Biochemist: The target is a DUF22 domain-containing protein from the Asgard group: MSEKIYVISCSQDLLSLGMDRLRTAVDGMEERTLSLDWSKVRLVPVIANEKVAFTVGEQQFVPIKPISIPANAVVVQSYYGVNGMGHLSCIGSQEFKRPDEDRTADMSIFQSRIKASVLKGDLLGQVLIVPGKQHA

The starting minibinder is: RRRRRDIFVFIYFDDDGTLSIRVASSDGDEYVDFSFSSSDGVTVDSVDVEVFDDDDSVIVFVRILFRRNGKEFVVFEFVVVLSS

In silico complex, binder last:
């Protein structure tokens, strides 16, 4: 049985109205079924592919060594093995692909706690890649 | 596991232009609070949300399309996995 998911693009003021009003604002969501195989999850290191300089607290895009993501797999942030300089928020691609297509991540968002640079080859963090299958 | 909840995804910009994405349940639990403060030359082009069912969970896939320097695109994704 599916839970319903609502997507709301709203102003800051709407966040103060409480959850009951949120149910009336959502329209047009697509429901699909995806089966994840957690028994085949892979922990994948995310490695910088370029030097990027940061100021304190800055978020930037950091090119990464490519990571192949199979169709219907999902990428989950790992809570283990983090870079001491900062925090890896997510990985992404310079090509637009749908989740049901094979895709390659070659970019990341990293936030530094300090004024420093990441260097090519530095570990930014890790992600979990969970294989999946979409059903109609 | 059969407990039904509605899941909400809030997408908004703060006064300083920071993108905020929050995922919460109808019973008040908050699962994700993502934020991104854009640098010069980076703007948010779109935010897309797709929802997938799994037997044990609901998968909320969030995809953010950025535009760099007016013409380059970068697509980021993150996933919220909600156990039932």
């Amino acid at each position: 049985m599916s839970e319903k998911i609502y997507v709301i693009s709203c102003s800051q003021d709407l966040l103060s109205l409480g959850m009951d009003r949120l149910r009336t604002a959502v329209d047009g969501m697509e429901e699909r079924t995806l089966s994840l195989d957690w028994s085949k999850v892979r922990l994948v290191p995310v490695i910088a592919n370029e030097k990027v300089a940061f100021t304190v607290g800055e978020q930037q895009f950091v090119p990464i060594k490519p990571i192949s993501i199979p169709a219907n797999a999902v990428v989950v942030q790992s809570y283990y093995g983090v870079n001491g300089m900062g925090h890896l928020s997510c990985i992404g691609s310079q090509e637009f692909k749908r989740p049901d297509e094979d895709r390659t991540a070659d970019m990341s968002i990293f936030q530094s706690r300090i004024k420093a640079s990441v260097l090519k080859g530095d570990l930014l963090g890790q992600v979990l890649i969970v294989p999946g299958k979409q059903h109609a | 596991r059969r407990r039904r909840r509605d899941i909400f995804v809030f997408i908004y910009f703060d006064d300083d232009g920071t993108l905020s994405i929050r995922v919460a349940s109808s019973d008040g639990d908050e699962y994700v609070d993502f934020s991104f403060s854009s640098s010069d030359g980076v703007t948010v082009d779109s935010v897309d949300v797709e929802v997938f069912d799994d037997d044990d969970s609901v998968i909320v896939f969030v995809r953010i399309l950025f535009r760099r320097n007016g013409k380059e695109f970068v697509v980021f994704e993150f996933v919220v996995v909600l156990s039932s």

Structural biologist: All structures and binding effects here are computed predictions, not measurements.

Biochemist: Binder V49 rests against target V7. Is V49→L likely to hurt the interaction?

Structural biologist: Yes, it is predicted to hurt, and no reliable pose emerges. Leucine may be too long for this spot, and it favors strands less than valine.

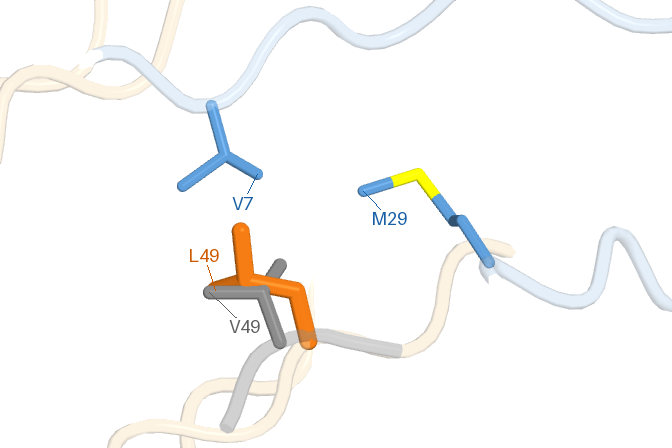
V49→L, with the old side chain gray, the new one orange, and target V7 and M29 blue. Only one of the repeated predictions is pictured each time, with dashes for its possible hydrogen bonds; the text goes by what most predictions agree on, which may be fewer bonds.

Biochemist: Binder F66 lies against target F61 and I109. Is the effect of F66→L on affinity positive, negative or null?

Structural biologist: Negative, in the prediction. The pose is uncertain, but leucine probably covers this hydrophobic patch less well than an aromatic ring.

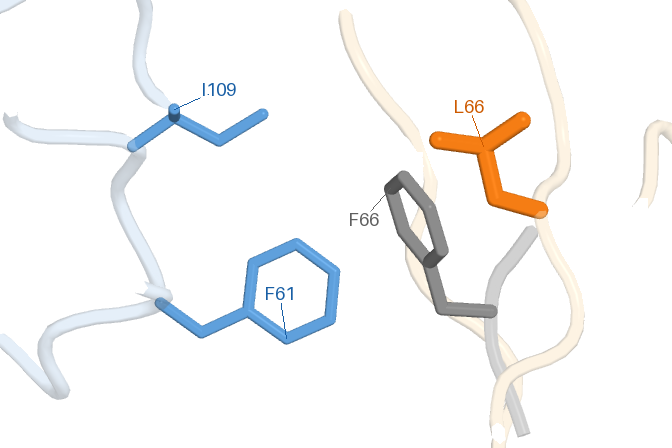
F66→L beside target F61 and I109.

Biochemist: Binder Y12 touches target C10, Q12 and L15, while binder F76 nestles among target F61, C90–G92 and M107–I109. Good or bad for binding: Y12→F + F76→Y?

Structural biologist: Predicted to be bad, with no dependable pose. Burying a hydroxyl at position 76 could be costly, though this mutant cannot separate the replacements.

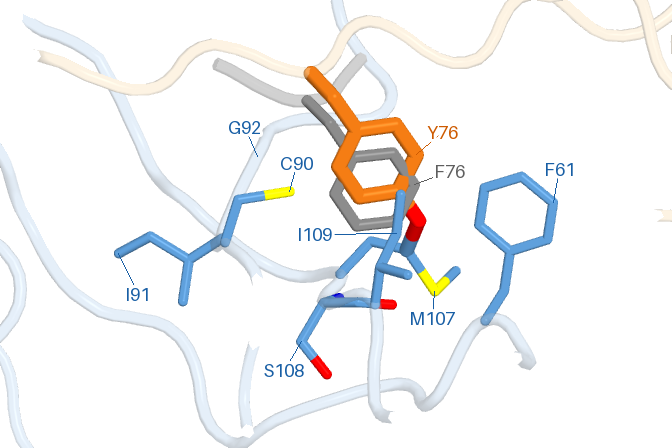
F76→Y among target F61, C90–G92 and M107–I109.

Biochemist: Binder D6, in a loop, touches target Y6 and pairs with R23. Binder E77 forms a backbone bond with target I91 and a salt bridge with R103. After D6→F + E77→S, is binding more or less avid?

Structural biologist: Less avid, as modelled. The contacts are unclear, but each replacement removes a salt-bridging carboxylate, so either could be responsible.

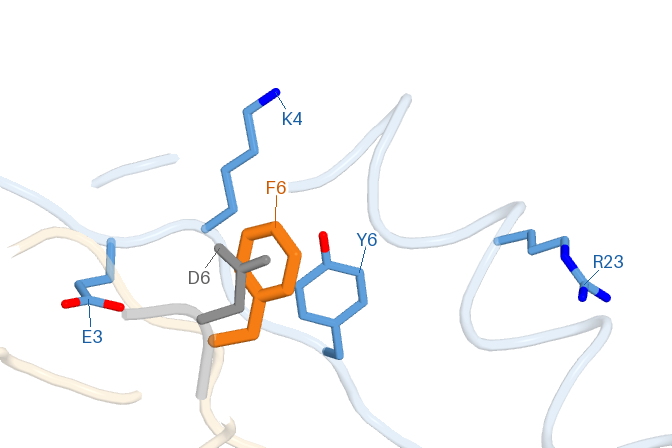
D6→F near target K4, Y6 and R23.

Biochemist: Binder V9 pairs its backbone with target Y6 and I8 and touches V7. Is V9→N likely to hurt?

Structural biologist: Yes, weaker binding is expected, and the pose is unresolved. Polar asparagine probably suits neither the strand nor its nonpolar neighbor.

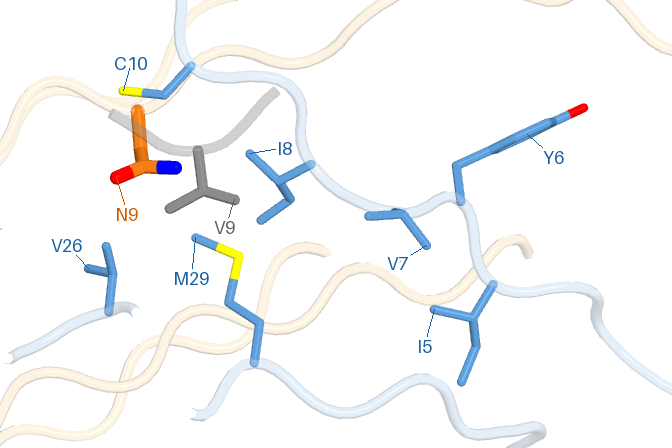
V9→N alongside target Y6, V7 and I8.

Biochemist: Back to binder Y12, against target C10, Q12 and L15. Is Y12→F alone positive, negative or null?

Structural biologist: Roughly null, by prediction. Phenylalanine keeps no steady target contact, so the tyrosine's packing looks dispensable. That points to F76→Y as the earlier pair's problem.

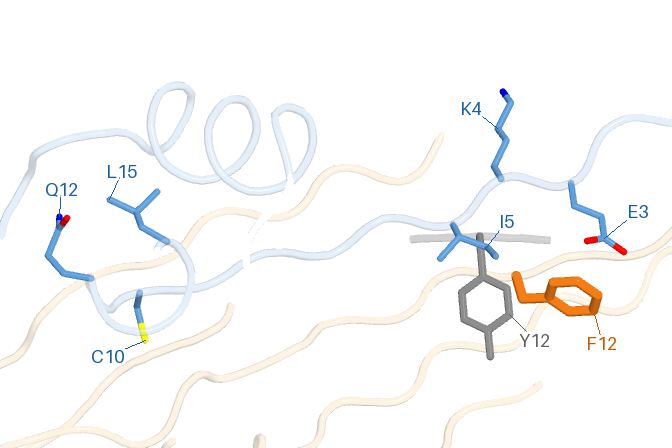
Y12→F with target C10, Q12 and L15.

Biochemist: Good or bad: F66→V, replacing the ring against target F61 and I109?

Structural biologist: Bad for predicted binding, with no trustworthy pose. Both leucine and valine fall short, suggesting this site needs bulk or aromaticity as well as hydrophobicity.

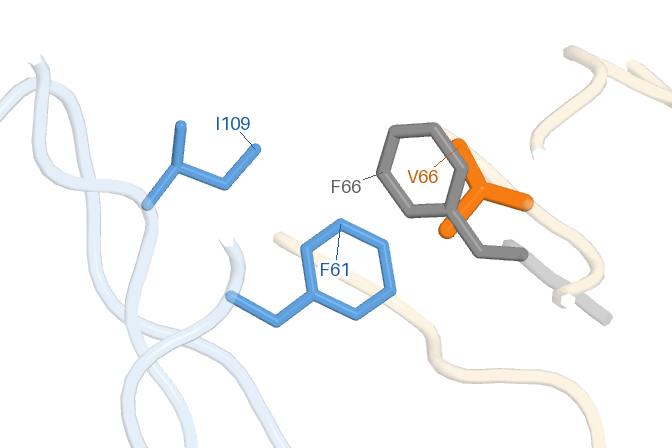
F66→V beside target F61 and I109.

Biochemist: After E77→R, at the strand position that bonds to target I91 and R103, is binding more or less avid?

Structural biologist: Far less avid, the prediction says. The contacts cannot be placed reliably, but reversing the charge plausibly turns attraction to target R103 into repulsion.

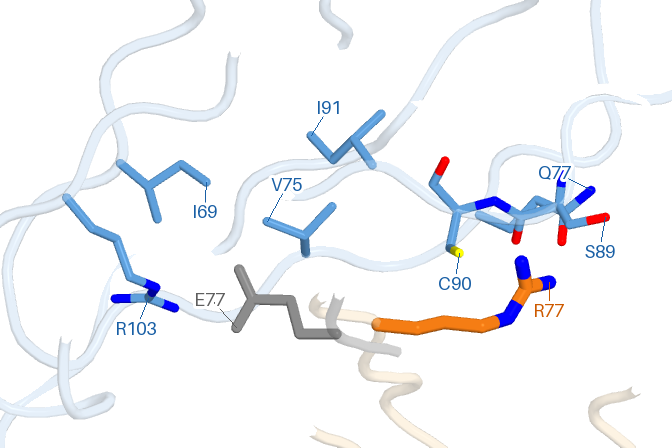
E77→R laid onto the earlier design's pose, near target I91 and R103.

Biochemist: Binder D6 meets target Y6 and R23, and binder F36 meets target Q59, F61 and I109. Is D6→E + F36→E likely to hurt?

Structural biologist: Yes, it is predicted to, and the pose is uncertain. A charge on that largely hydrophobic patch seems the likelier cause, but neither replacement is isolated.

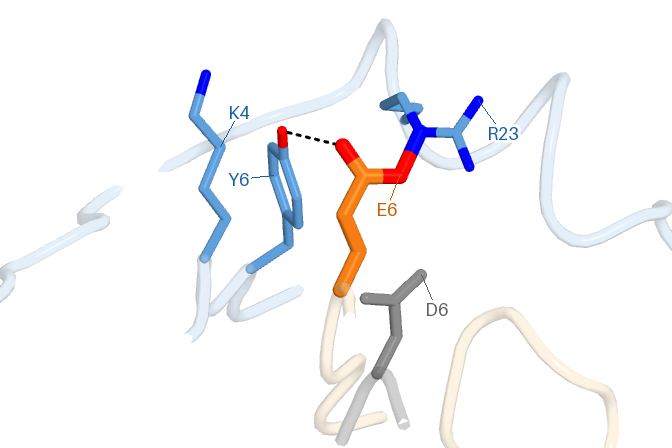
D6→E near target K4, Y6 and R23.

Biochemist: Binder E72, in the sixth strand, has no lasting target contact. Is E72→P positive, negative or null?

Structural biologist: Positive, as computed, so this mutant replaces the starting design as the current lead. Proline meets target F96. Binder F34, F73 and V74 gain contacts with target C90, F61 and S93 respectively, while some others lapse. Proline's rigid, nonpolar ring may suit the aromatic neighbor and settle the nearby backbone.

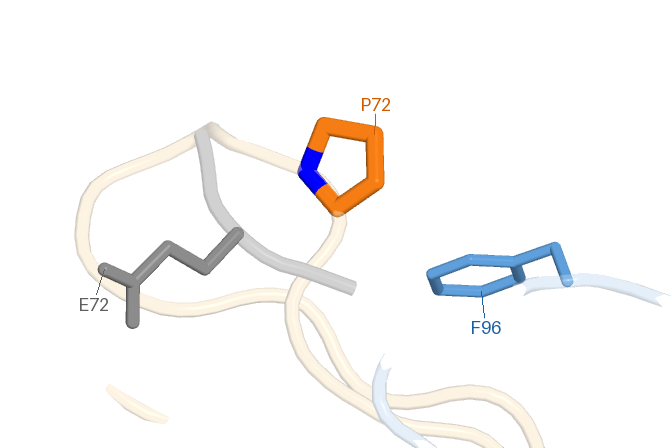
E72→P beside target F96, with the old binder laid onto the new pose.

Biochemist: Binder I7 pairs its backbone with target K4 and Y6 and leans on I5. Good or bad: I7→M?

Structural biologist: Predicted to be bad against the current lead. Methionine only grazes those residues, and the backbone bonds disappear. Beta-branched isoleucine probably holds the strand in shape for pairing.

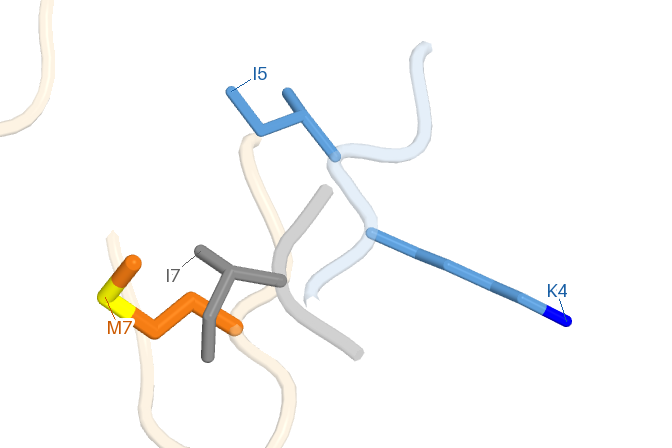
I7→M beside target K4 and I5.

Biochemist: Binder D15, in a loop, just brushes target Q12. After D15→R, is binding more or less avid?

Structural biologist: Apparently neither; modelled binding is about unchanged, so the current lead stays. Arginine forms a salt bridge with target D13, perhaps offset by binder R5 losing target E3 and binder F34 losing target C90.

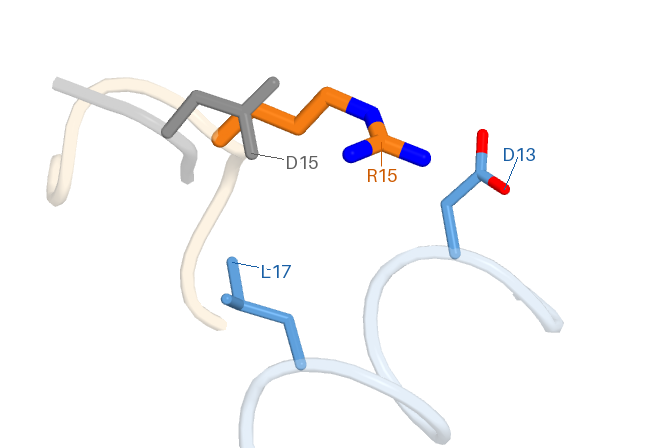
D15→R near target D13 and L17.

Biochemist: In the current lead, binder Y12 rests on target C10. Is Y12→V likely to hurt?

Structural biologist: No, the predicted interaction stays about the same, and the replacement is not kept. Valine hardly reaches target C10 and Q12, but binder F13 gains a backbone bond to target C10, which may compensate.

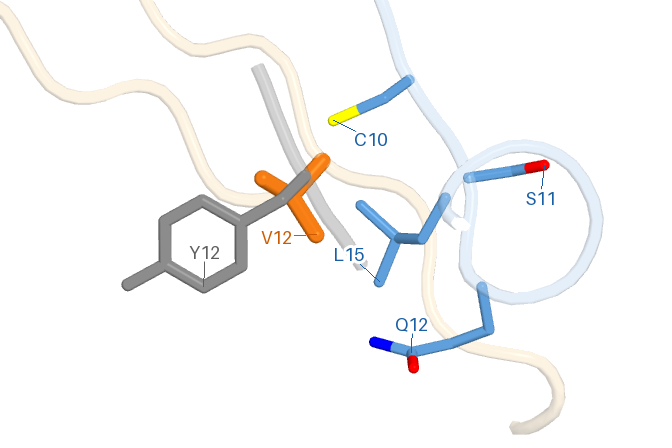
Y12→V near target C10, Q12 and L15.

Biochemist: Binder D53, in the fourth strand, only skims target L34. Is D53→R positive, negative or null?

Structural biologist: Positive in the prediction, so it joins P72 in the current lead. Arginine forms a salt bridge with target E3, which binder R5 gives up, and its backbone pairs with target R32 and L34. A positive charge near that glutamate may let the strands close together.

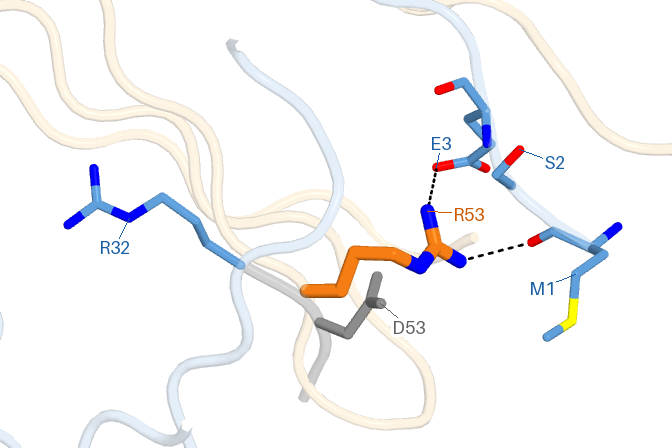
D53→R with target E3 and R32.

Biochemist: Binder R4, in a loop, touches target E3, and binder L65, in a strand, touches target F96. Good or bad: R4→Y + L65→R?

Structural biologist: Neither, as modelled, so the current lead stands. Tyrosine lies against target M1 and E3, while binder positions 65 and 72 lose target F96. Gains and losses may cancel, or both may matter little.

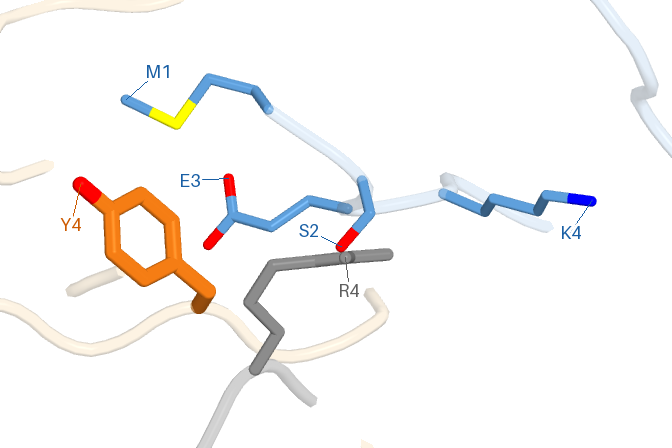
R4→Y near target M1 and E3.

Biochemist: Binder V74 contacts target F61, S93 and M107, and binder F76 sits among target F61, C90–G92 and M107–I109. After V74→A + F76→M, is binding more or less avid?

Structural biologist: More avid, by prediction, and both replacements are kept. Alanine makes only glancing contact, methionine retains the ring's partners, and binder E77 regains its backbone bond to target I91. Less bulk and more flexibility may let the strand seat better, but neither replacement can be credited alone.

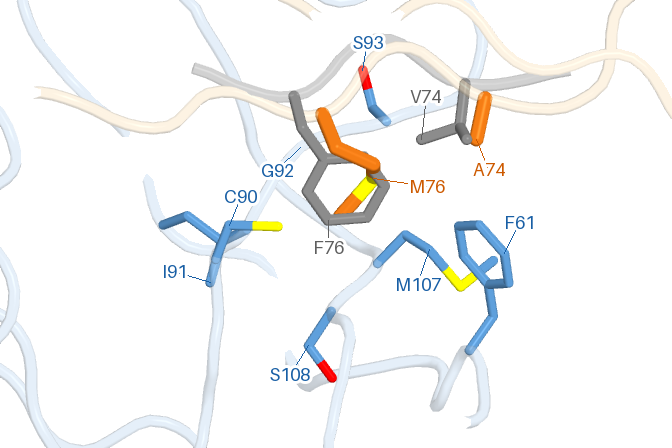
V74→A + F76→M among target F61, C90–S93 and M107.

Biochemist: Which design is best overall?

Structural biologist: The one with D53→R + E72→P + V74→A + F76→M, which has a confidently modelled interface and is predicted to bind far better than the start: RRRRRDIFVFIYFDDDGTLSIRVASSDGDEYVDFSFSSSDGVTVDSVDVEVFRDDDSVIVFVRILFRRNGKPFAVMEFVVVLSS

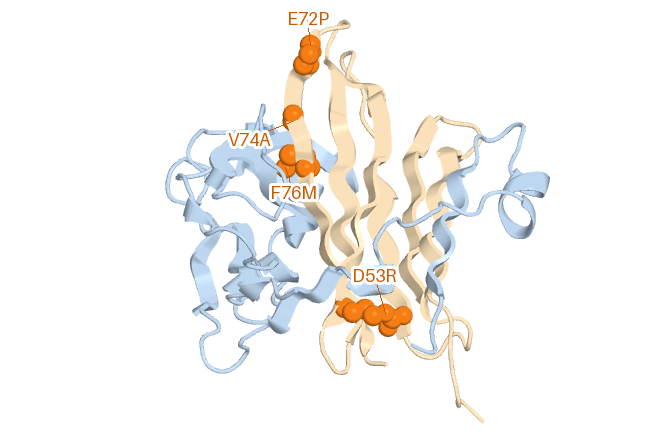
The final complex, with the target pale blue, the binder pale orange and the changed side chains as orange spheres.

Biochemist: What does this target want from a binder?

Structural biologist: The predictions favor strand pairing: binder I7, V9 and I11 along target K4–C10, binder R53 with target R32 and L34, and binder V75 and E77 with target S93 and I91. Beta-branched, nonpolar side chains suit binder positions 7, 9 and 49. The patch around target F61 and I109 favors hydrophobic cover from binder F36, F66 and M76, the last accompanied by a small A74. Binder P72 is favored too, although its contact with target F96 does not persist.

The preferred charges are complementary: positive at binder 53 for target E3, and negative at binder 77 for target R103. Binder positions 12 and 15 tolerate the replacements tried. On the binder, the predictions argue against methionine at 7, asparagine at 9, leucine at 49, smaller aliphatic residues at 66, probably polar groups at 36 and 76, and above all arginine at 77.